# Mutating a nanobody against the UPF0342 protein HPY66_3350

The target was HPY66_3350, a UPF0342 family protein from Bacillota, or possibly one domain of it. The binding site was largely helical, with aromatic and aliphatic side chains set among polar and charged ones. The binder was a 112-residue nanobody.

Target sequence: MNPYDIAHQLARTLKDSPEYKEYRELKKVVDADEEKKKIVEDFRKKQYELQTMKAMGQDIGEGEMEKLHYLYNLASMDENIKSLIRAEQRLGQLLTDIYKIIGDALKPEEQI

Starting nanobody: EVQLVESGGGLVQAGGSLRLSCVASGITIIFSMMAWYRQPPGNERDWVATIYLFMEVEADSVKGRFTVSRDNAKNTLYLQMNSLEPEDTATYYCWDGANNIWGQGTLVTVSS

Predicted complex (target, then binder):
Amino acid sequence: MNPYDIAHQLARTLKDSPEYKEYRELKKVVDADEEKKKIVEDFRKKQYELQTMKAMGQDIGEGEMEKLHYLYNLASMDENIKSLIRAEQRLGQLLTDIYKIIGDALKPEEQI
Amino acid sequence: EVQLVESGGGLVQAGGSLRLSCVASGITIIFSMMAWYRQPPGNERDWVATIYLFMEVEADSVKGRFTVSRDNAKNTLYLQMNSLEPEDTATYYCWDGANNIWGQGTLVTVSS
């Protein structure tokens, strides 16, 4: 079995995972409400903007962080949005764990 | 019920170090935007540091000296404070952005 066959098996397993199923259901509920969808999008845009600034080594000022805090708190006032944010985090952690497994296996310095 | 309990404050000489802890209950901190604030005597609360997902940001006034971190197994947020200065004297508060909940605070006094 070559790596591509195993990658397709992994993809099917991920689509059947509790993490992905929970994310999909909550995303459907939130996206059906345009006001909630916009709240999530505004939070996401600010989140990505600040994450990009951090990754580029830019300083993030207090004002930018307070805007992010405000948008996060506003989004979290709705239980479905709050649950969607958590579901995305759990799915993201699962994927990060998988990438770490692959990365650790391919590191030359960890071979003995 | 969400509760945040700070500890680790005290009297320390300038140049010293302290580690503050914030033990959370009623939430799982890995899924929340968590922050440290401080309130110097007679002043407003100032933002100190935020941790959210893989993003850890400290305010410019403490950058390089303070580090925010968390222990997900202990559901505890930390603030490592090094090279303390008298200007760092304040009550330090833990904040949960998802519920807009604050801890009771822990007093840090830095003597010259």

Residues are numbered sequentially along each chain, not by an antibody scheme. Every structure and every effect on binding described here came from computation, not experiment. Each round mutated the working design, the best nanobody so far, and was compared with it.

## Round 1: Ser32 to Ala, Trp95 to Phe

In the binder's CDR1, Ser32 grazed target Tyr72, while Trp95 in CDR3 rested against target His69. After these mutations, predicted affinity was far lower, and they were dropped. No reliable pose emerged, so contacts could not explain the loss.

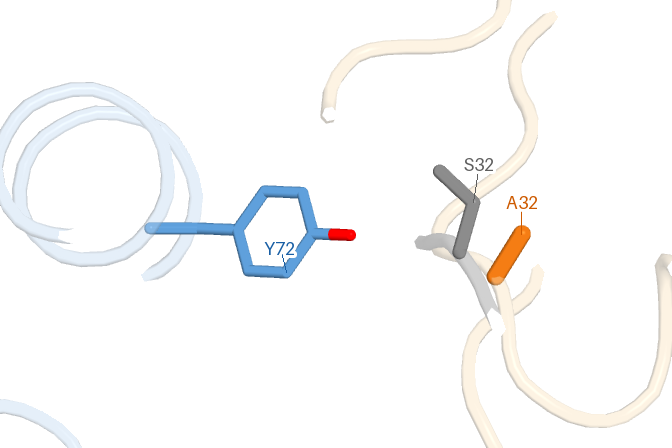
Ser32 to Ala near target Tyr72, with the old side chain gray, the new one orange and target residues blue. Each close-up shows one of several predicted models, with close polar atoms joined by dashes; the text counts only contacts that most of the models share.

## Round 2: Tyr52 to Ser, Phe54 to Leu

In CDR2, Tyr52 lay against target Phe43, Gln47 and Tyr72 and hydrogen-bonded to Gln89; Phe54 had no lasting contact. The variant was predicted to lose affinity and was set aside. Leu54 reached target Gln47 and Gln51, but Ser52 held nothing steadily, suggesting that serine was too small to replace the ring.

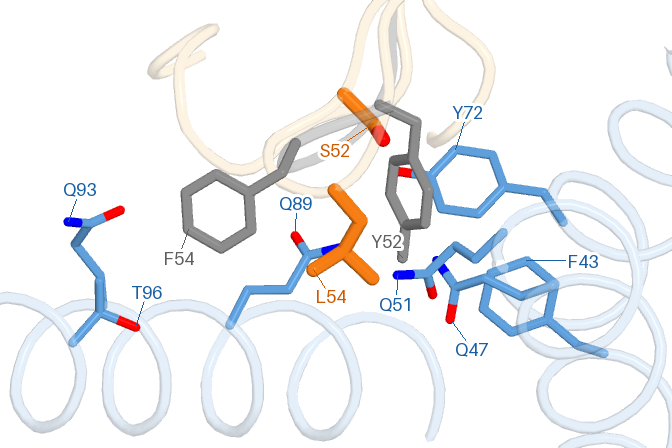
Tyr52 to Ser and Phe54 to Leu, with target Phe43, Gln47, Gln51 and Tyr72.

## Round 3: Met55 to Gln, Ala98 to Asp

Met55 in CDR2 touched target Leu50 and Gln51, and Ala98 in CDR3 touched target Tyr72. In the model, the mutations appeared to leave the binder far worse at binding, so the starting design stayed. The pose was too uncertain to reveal why.

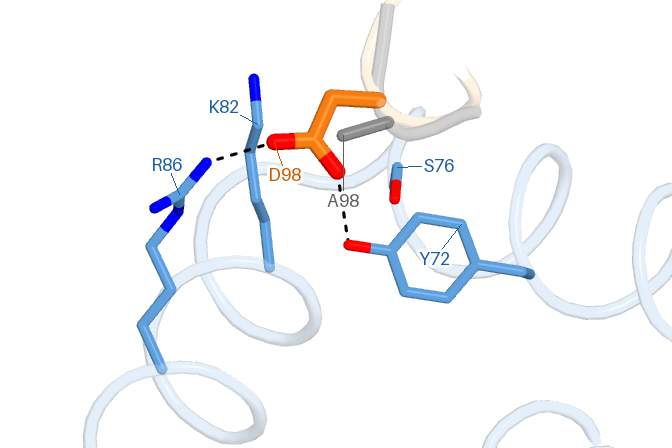
Ala98 to Asp, with target Tyr72, Ser76, Lys82 and Arg86.

## Round 4: Ser32 to Thr, Ala98 to Glu

Both residues sat by target Tyr72, Ser32 only marginally. With these mutations, predicted affinity was higher, and the pair entered the working design. Thr32 still only brushed the ring, whereas Glu98 packed against target Tyr72 and Lys82 and formed a salt bridge with Arg86. A long acidic side chain plausibly suited this basic patch, though it was not tested alone.

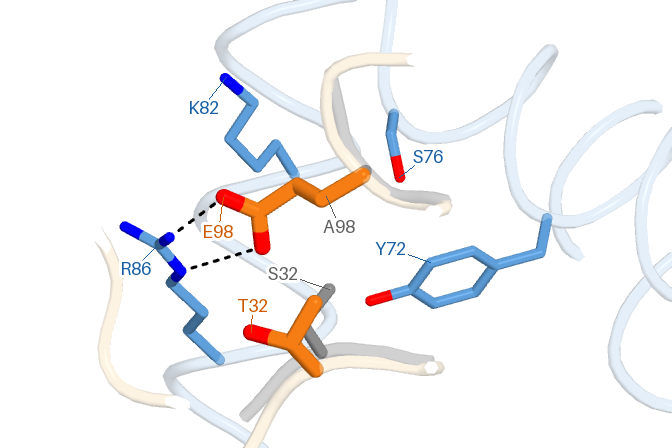
Ala98 to Glu and Ser32 to Thr, with target Tyr72, Lys82 and Arg86.

## Round 5: Ile30 to Gln, Tyr52 to Phe

Ile30 in CDR1 had no stable partner; Tyr52 touched target Phe43 and Tyr72 and hydrogen-bonded to Gln89. The variant was predicted to gain a great deal of affinity and became the working design. Gln30 hydrogen-bonded to target Gln93, and Phe52 nestled among target Phe43, Gln47, Tyr72 and Gln89. The binder's Phe54 also reached target Thr96. The new polar contact, a snugger ring without its hydroxyl, or both may have helped.

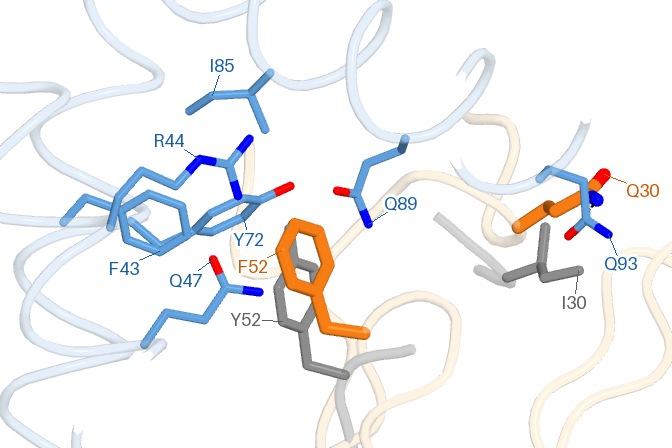
Tyr52 to Phe and Ile30 to Gln, with target Phe43, Tyr72, Gln89 and Gln93.

## Round 6: Leu53 to Tyr, Gly97 to Ile

Leu53 in CDR2 leaned on target Gln89 and Gln93, and the backbone of Gly97 in CDR3 hydrogen-bonded to target Asn73. The modelled binder appeared worse at binding, and neither mutation was kept. Tyr53 bonded to the backbone of both glutamines, and Ile97 added packing against target His69 and Tyr72. However, the binder's Met33 lost target His69 and its Tyr37 lost target Glu66, so the added bulk may have displaced neighbors.

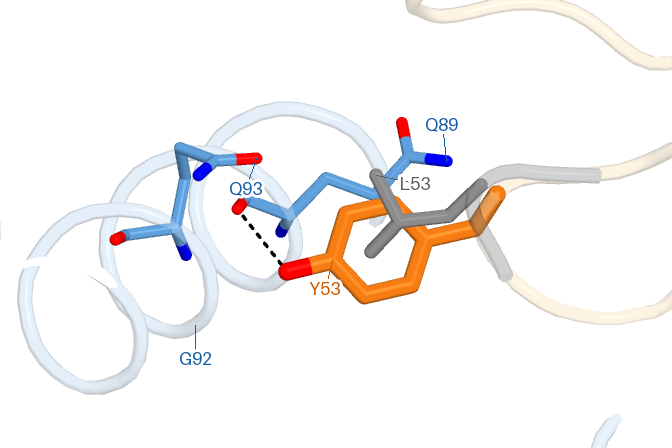
Leu53 to Tyr, with target Gln89, Gly92 and Gln93.

## Round 7: Phe31 to Trp, Thr50 to Ser

Phe31 in CDR1 covered target Gln89, Arg90 and Gln93. Thr50 in CDR2 touched target Met65 and His69, hydrogen-bonding to the latter. After the mutations, predicted affinity was about the same, and the working design stood. Trp31 kept the same partners, while Ser50 lost the packing but retained the hydrogen bond, perhaps the more important role.

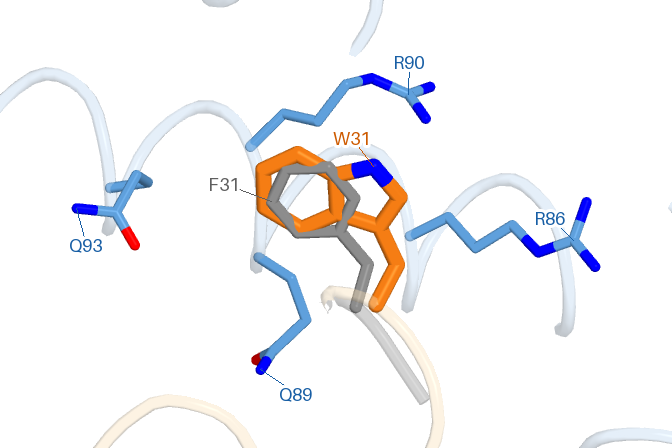
Phe31 to Trp, with target Arg86, Gln89, Arg90 and Gln93.

## Round 8: Phe31 to Tyr, Met33 to Phe

Phe31 lay on target Gln89, Arg90 and Gln93. Its CDR1 neighbor Met33 packed against target Phe43, Leu68, His69 and Tyr72, with a backbone hydrogen bond to Tyr72. The variant was expected to lose affinity and was discarded. The pose shifted: Tyr31 hydrogen-bonded to target Arg90, and Phe33 sat against target Met65, Glu66 and His69. A rigid ring may not have fitted where flexible methionine did.

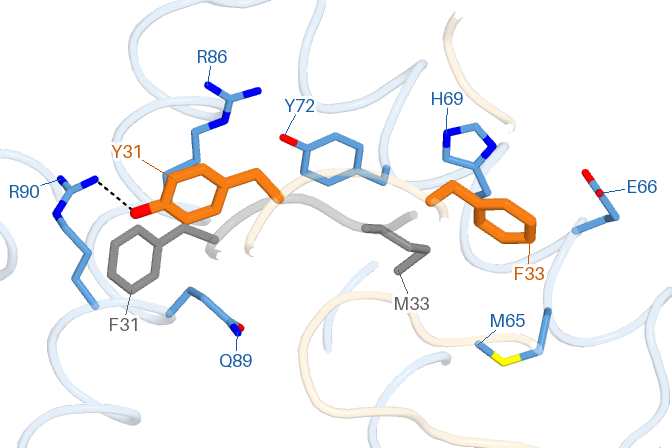
Met33 to Phe and Phe31 to Tyr, with target Met65, Glu66, His69 and Arg90.

## Round 9: Phe52 to Asp, Glu56 to Tyr

Phe52 sat among target Phe43, Gln47, Tyr72 and Gln89, while Glu56 in CDR2 bonded through its backbone to target Lys54. In the model, the pair appeared to weaken binding and was not adopted. Tyr56 preserved the backbone bond, but Asp52 only skimmed the two glutamines. A short, charged side chain was probably a poor match for this aromatic patch.

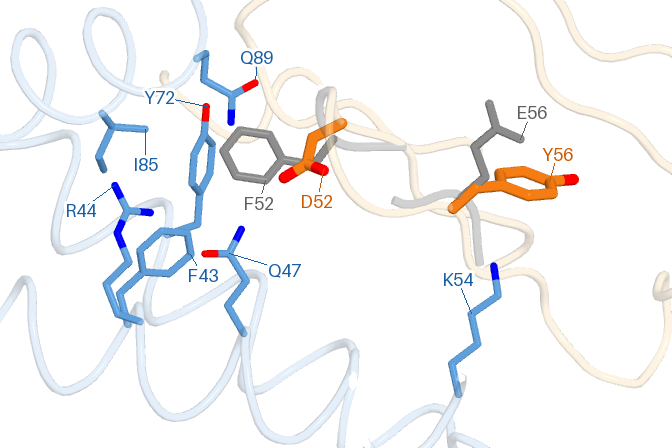
Phe52 to Asp and Glu56 to Tyr, with target Phe43, Lys54, Tyr72 and Gln89.

## Round 10: Phe31 to His, Phe52 to Met

Phe31 rested on target Gln89, Arg90 and Gln93, and Phe52 on target Phe43, Gln47, Tyr72 and Gln89. After both were replaced, computed affinity was essentially level, so the phenylalanines stayed. His31 kept target Gln89 and Arg90, and Met52 kept all its predecessor's partners except Gln47. This suggested that position 52 needed hydrophobic bulk more than aromaticity.

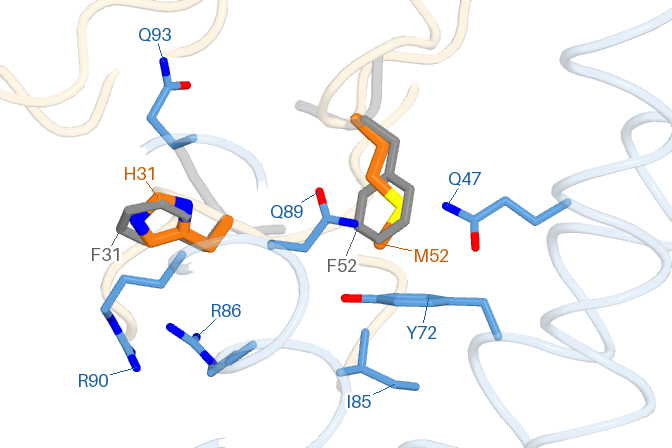
Phe52 to Met and Phe31 to His, with target Tyr72, Gln89 and Arg90.

## Round 11: Glu98 to Ser, Asn100 to Val

Glu98 touched target Tyr72 and formed salt bridges with Lys82 and Arg86; Asn100, also in CDR3, touched target Asn73. The variant was predicted to lose much affinity and went no further. Val100 still met target Asn73, but Ser98 retained only target Tyr72. Losing the charge pairing was the likeliest cause, though the valine may have contributed.

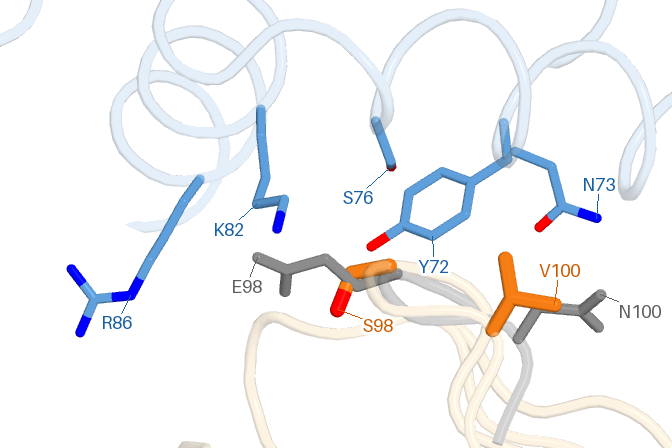
Glu98 to Ser and Asn100 to Val, with target Asn73, Lys82 and Arg86.

## Round 12: Phe52 to Tyr, Glu98 to Asp

Phe52 occupied the patch around target Phe43 and Tyr72, and Glu98 paired with target Lys82 and Arg86. These conservative mutations appeared to leave the modelled binder worse at binding, and were rejected. Asp98 kept both salt bridges and added hydrogen bonds to target Tyr72 and Ser76. Tyr52 lacked the contact with target Gln89, and the binder's Gln30 and Phe54 lost target Gln93 and Thr96, respectively. Either the restored hydroxyl or the shorter acid could have altered the fit.

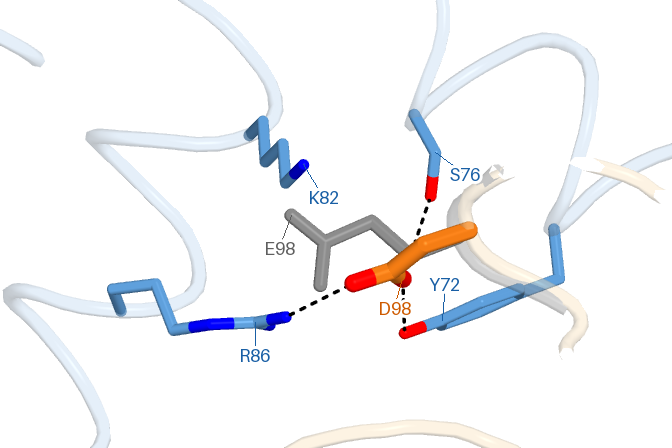
Glu98 to Asp, with target Tyr72, Ser76, Lys82 and Arg86.

## Round 13: Phe54 to Gln, Gly97 to Lys

Phe54 lay over target Gln93 and Thr96, and Gly97 made its backbone bond to target Asn73. After the mutations, predicted affinity was lower, leaving the working design unchanged. Gln54 made only glancing contacts, and Lys97 formed a salt bridge with target Glu66 in a shifted pose. The binder's Met33 left target Phe43 and Leu68, so the new charge pair may have come at the expense of hydrophobic packing.

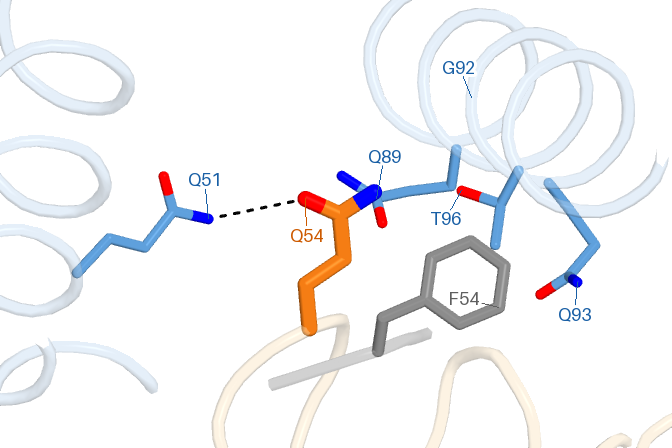
Phe54 to Gln, with target Gln51, Gln89, Gln93 and Thr96.

## Round 14: Leu53 to Gly, Met55 to Trp

Leu53 touched target Gln89 and Gln93, while Met55 by now touched only target Gln51. The variant was predicted to gain affinity and became the working design. Gly53 made little contact, but Trp55 spread across target Leu50, Gln51, Met65 and Leu68, and the binder's Phe52 reached target Ile85. The indole probably covered hydrophobic surface that methionine had missed, while glycine may have let the loop settle.

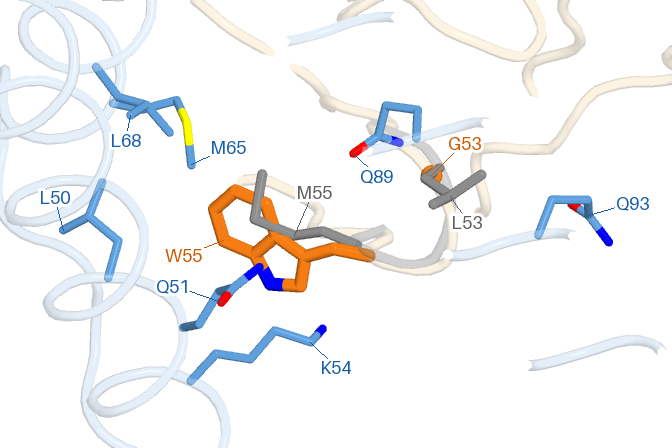
Met55 to Trp and Leu53 to Gly, with target Leu50, Met65, Leu68 and Gln89.

## Round 15: Met33 to Gln, Glu98 to Arg

Met33 packed against target Phe43, Leu68 and Tyr72, and Glu98 held its salt bridge to target Arg86. In the model, the mutations appeared to leave binding far weaker, and both were dropped. With no dependable pose, contacts offered no explanation. A polar amide in a hydrophobic patch and a positive charge near basic residues were both plausible liabilities.

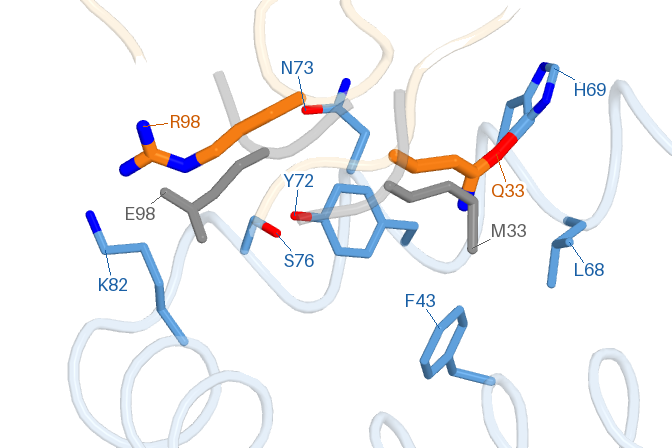
Glu98 to Arg and Met33 to Gln, with target Phe43, Leu68, Tyr72 and Lys82.

## Round 16: Met33 to Phe, Thr50 to Ile

Met33 sat against target Phe43, Leu68 and Tyr72, while Thr50 touched target Met65 and hydrogen-bonded to His69. After these mutations, predicted affinity was far lower, and they were not kept. Phe33 lost target Phe43 and the backbone bond to Tyr72. Ile50 still touched target Met65 but had no hydroxyl to offer His69. Both losses probably mattered.

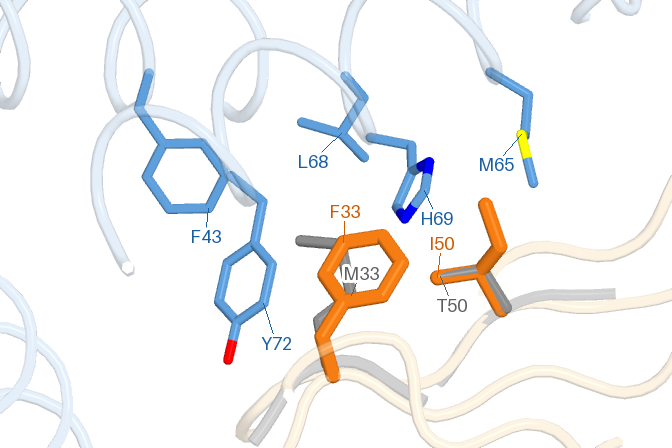
Met33 to Phe and Thr50 to Ile, with target Phe43, Met65, His69 and Tyr72.

## The resulting design

The best design came from round 14 and carried Ile30 to Gln, Ser32 to Thr, Tyr52 to Phe, Leu53 to Gly, Met55 to Trp and Ala98 to Glu. It was predicted to bind far better than the starting nanobody, with a confidently modelled interface.

Final nanobody: EVQLVESGGGLVQAGGSLRLSCVASGITIQFTMMAWYRQPPGNERDWVATIFGFWEVEADSVKGRFTVSRDNAKNTLYLQMNSLEPEDTATYYCWDGENNIWGQGTLVTVSS

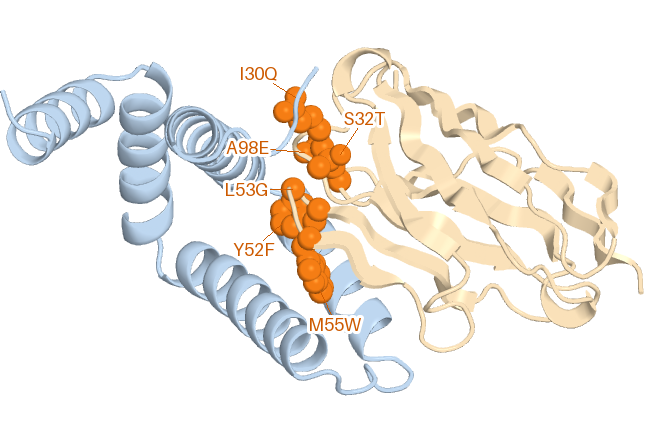
The final complex, with the target pale blue, the binder pale orange and the mutated side chains as orange spheres.

## What this target wants from a binder

Mutations always came in pairs, so single-position preferences are inferences. The predictions favored hydrophobic cover for target Phe43, Leu68 and Tyr72, supplied by flexible methionine at binder position 33 and phenylalanine, or perhaps methionine, at 52. Tryptophan at 55 extended that cover to target Leu50 and Met65, alongside glycine at 53.

Around this core, they favored binder glutamate at 98 facing target Lys82 and Arg86, a small hydroxyl side chain at 50 for target His69, and glutamine at 30 for target Gln93. Binder position 31 tolerated several rings against target Gln89 and Arg90, while Phe54 and Trp95 were best left in place.

The predictions argued against small or charged residues at binder position 52, phenylalanine or glutamine at 33, bulk at 97, and replacing the glutamate at 98. New hydrogen bonds and salt bridges did not pay off in the model when established contacts slipped away.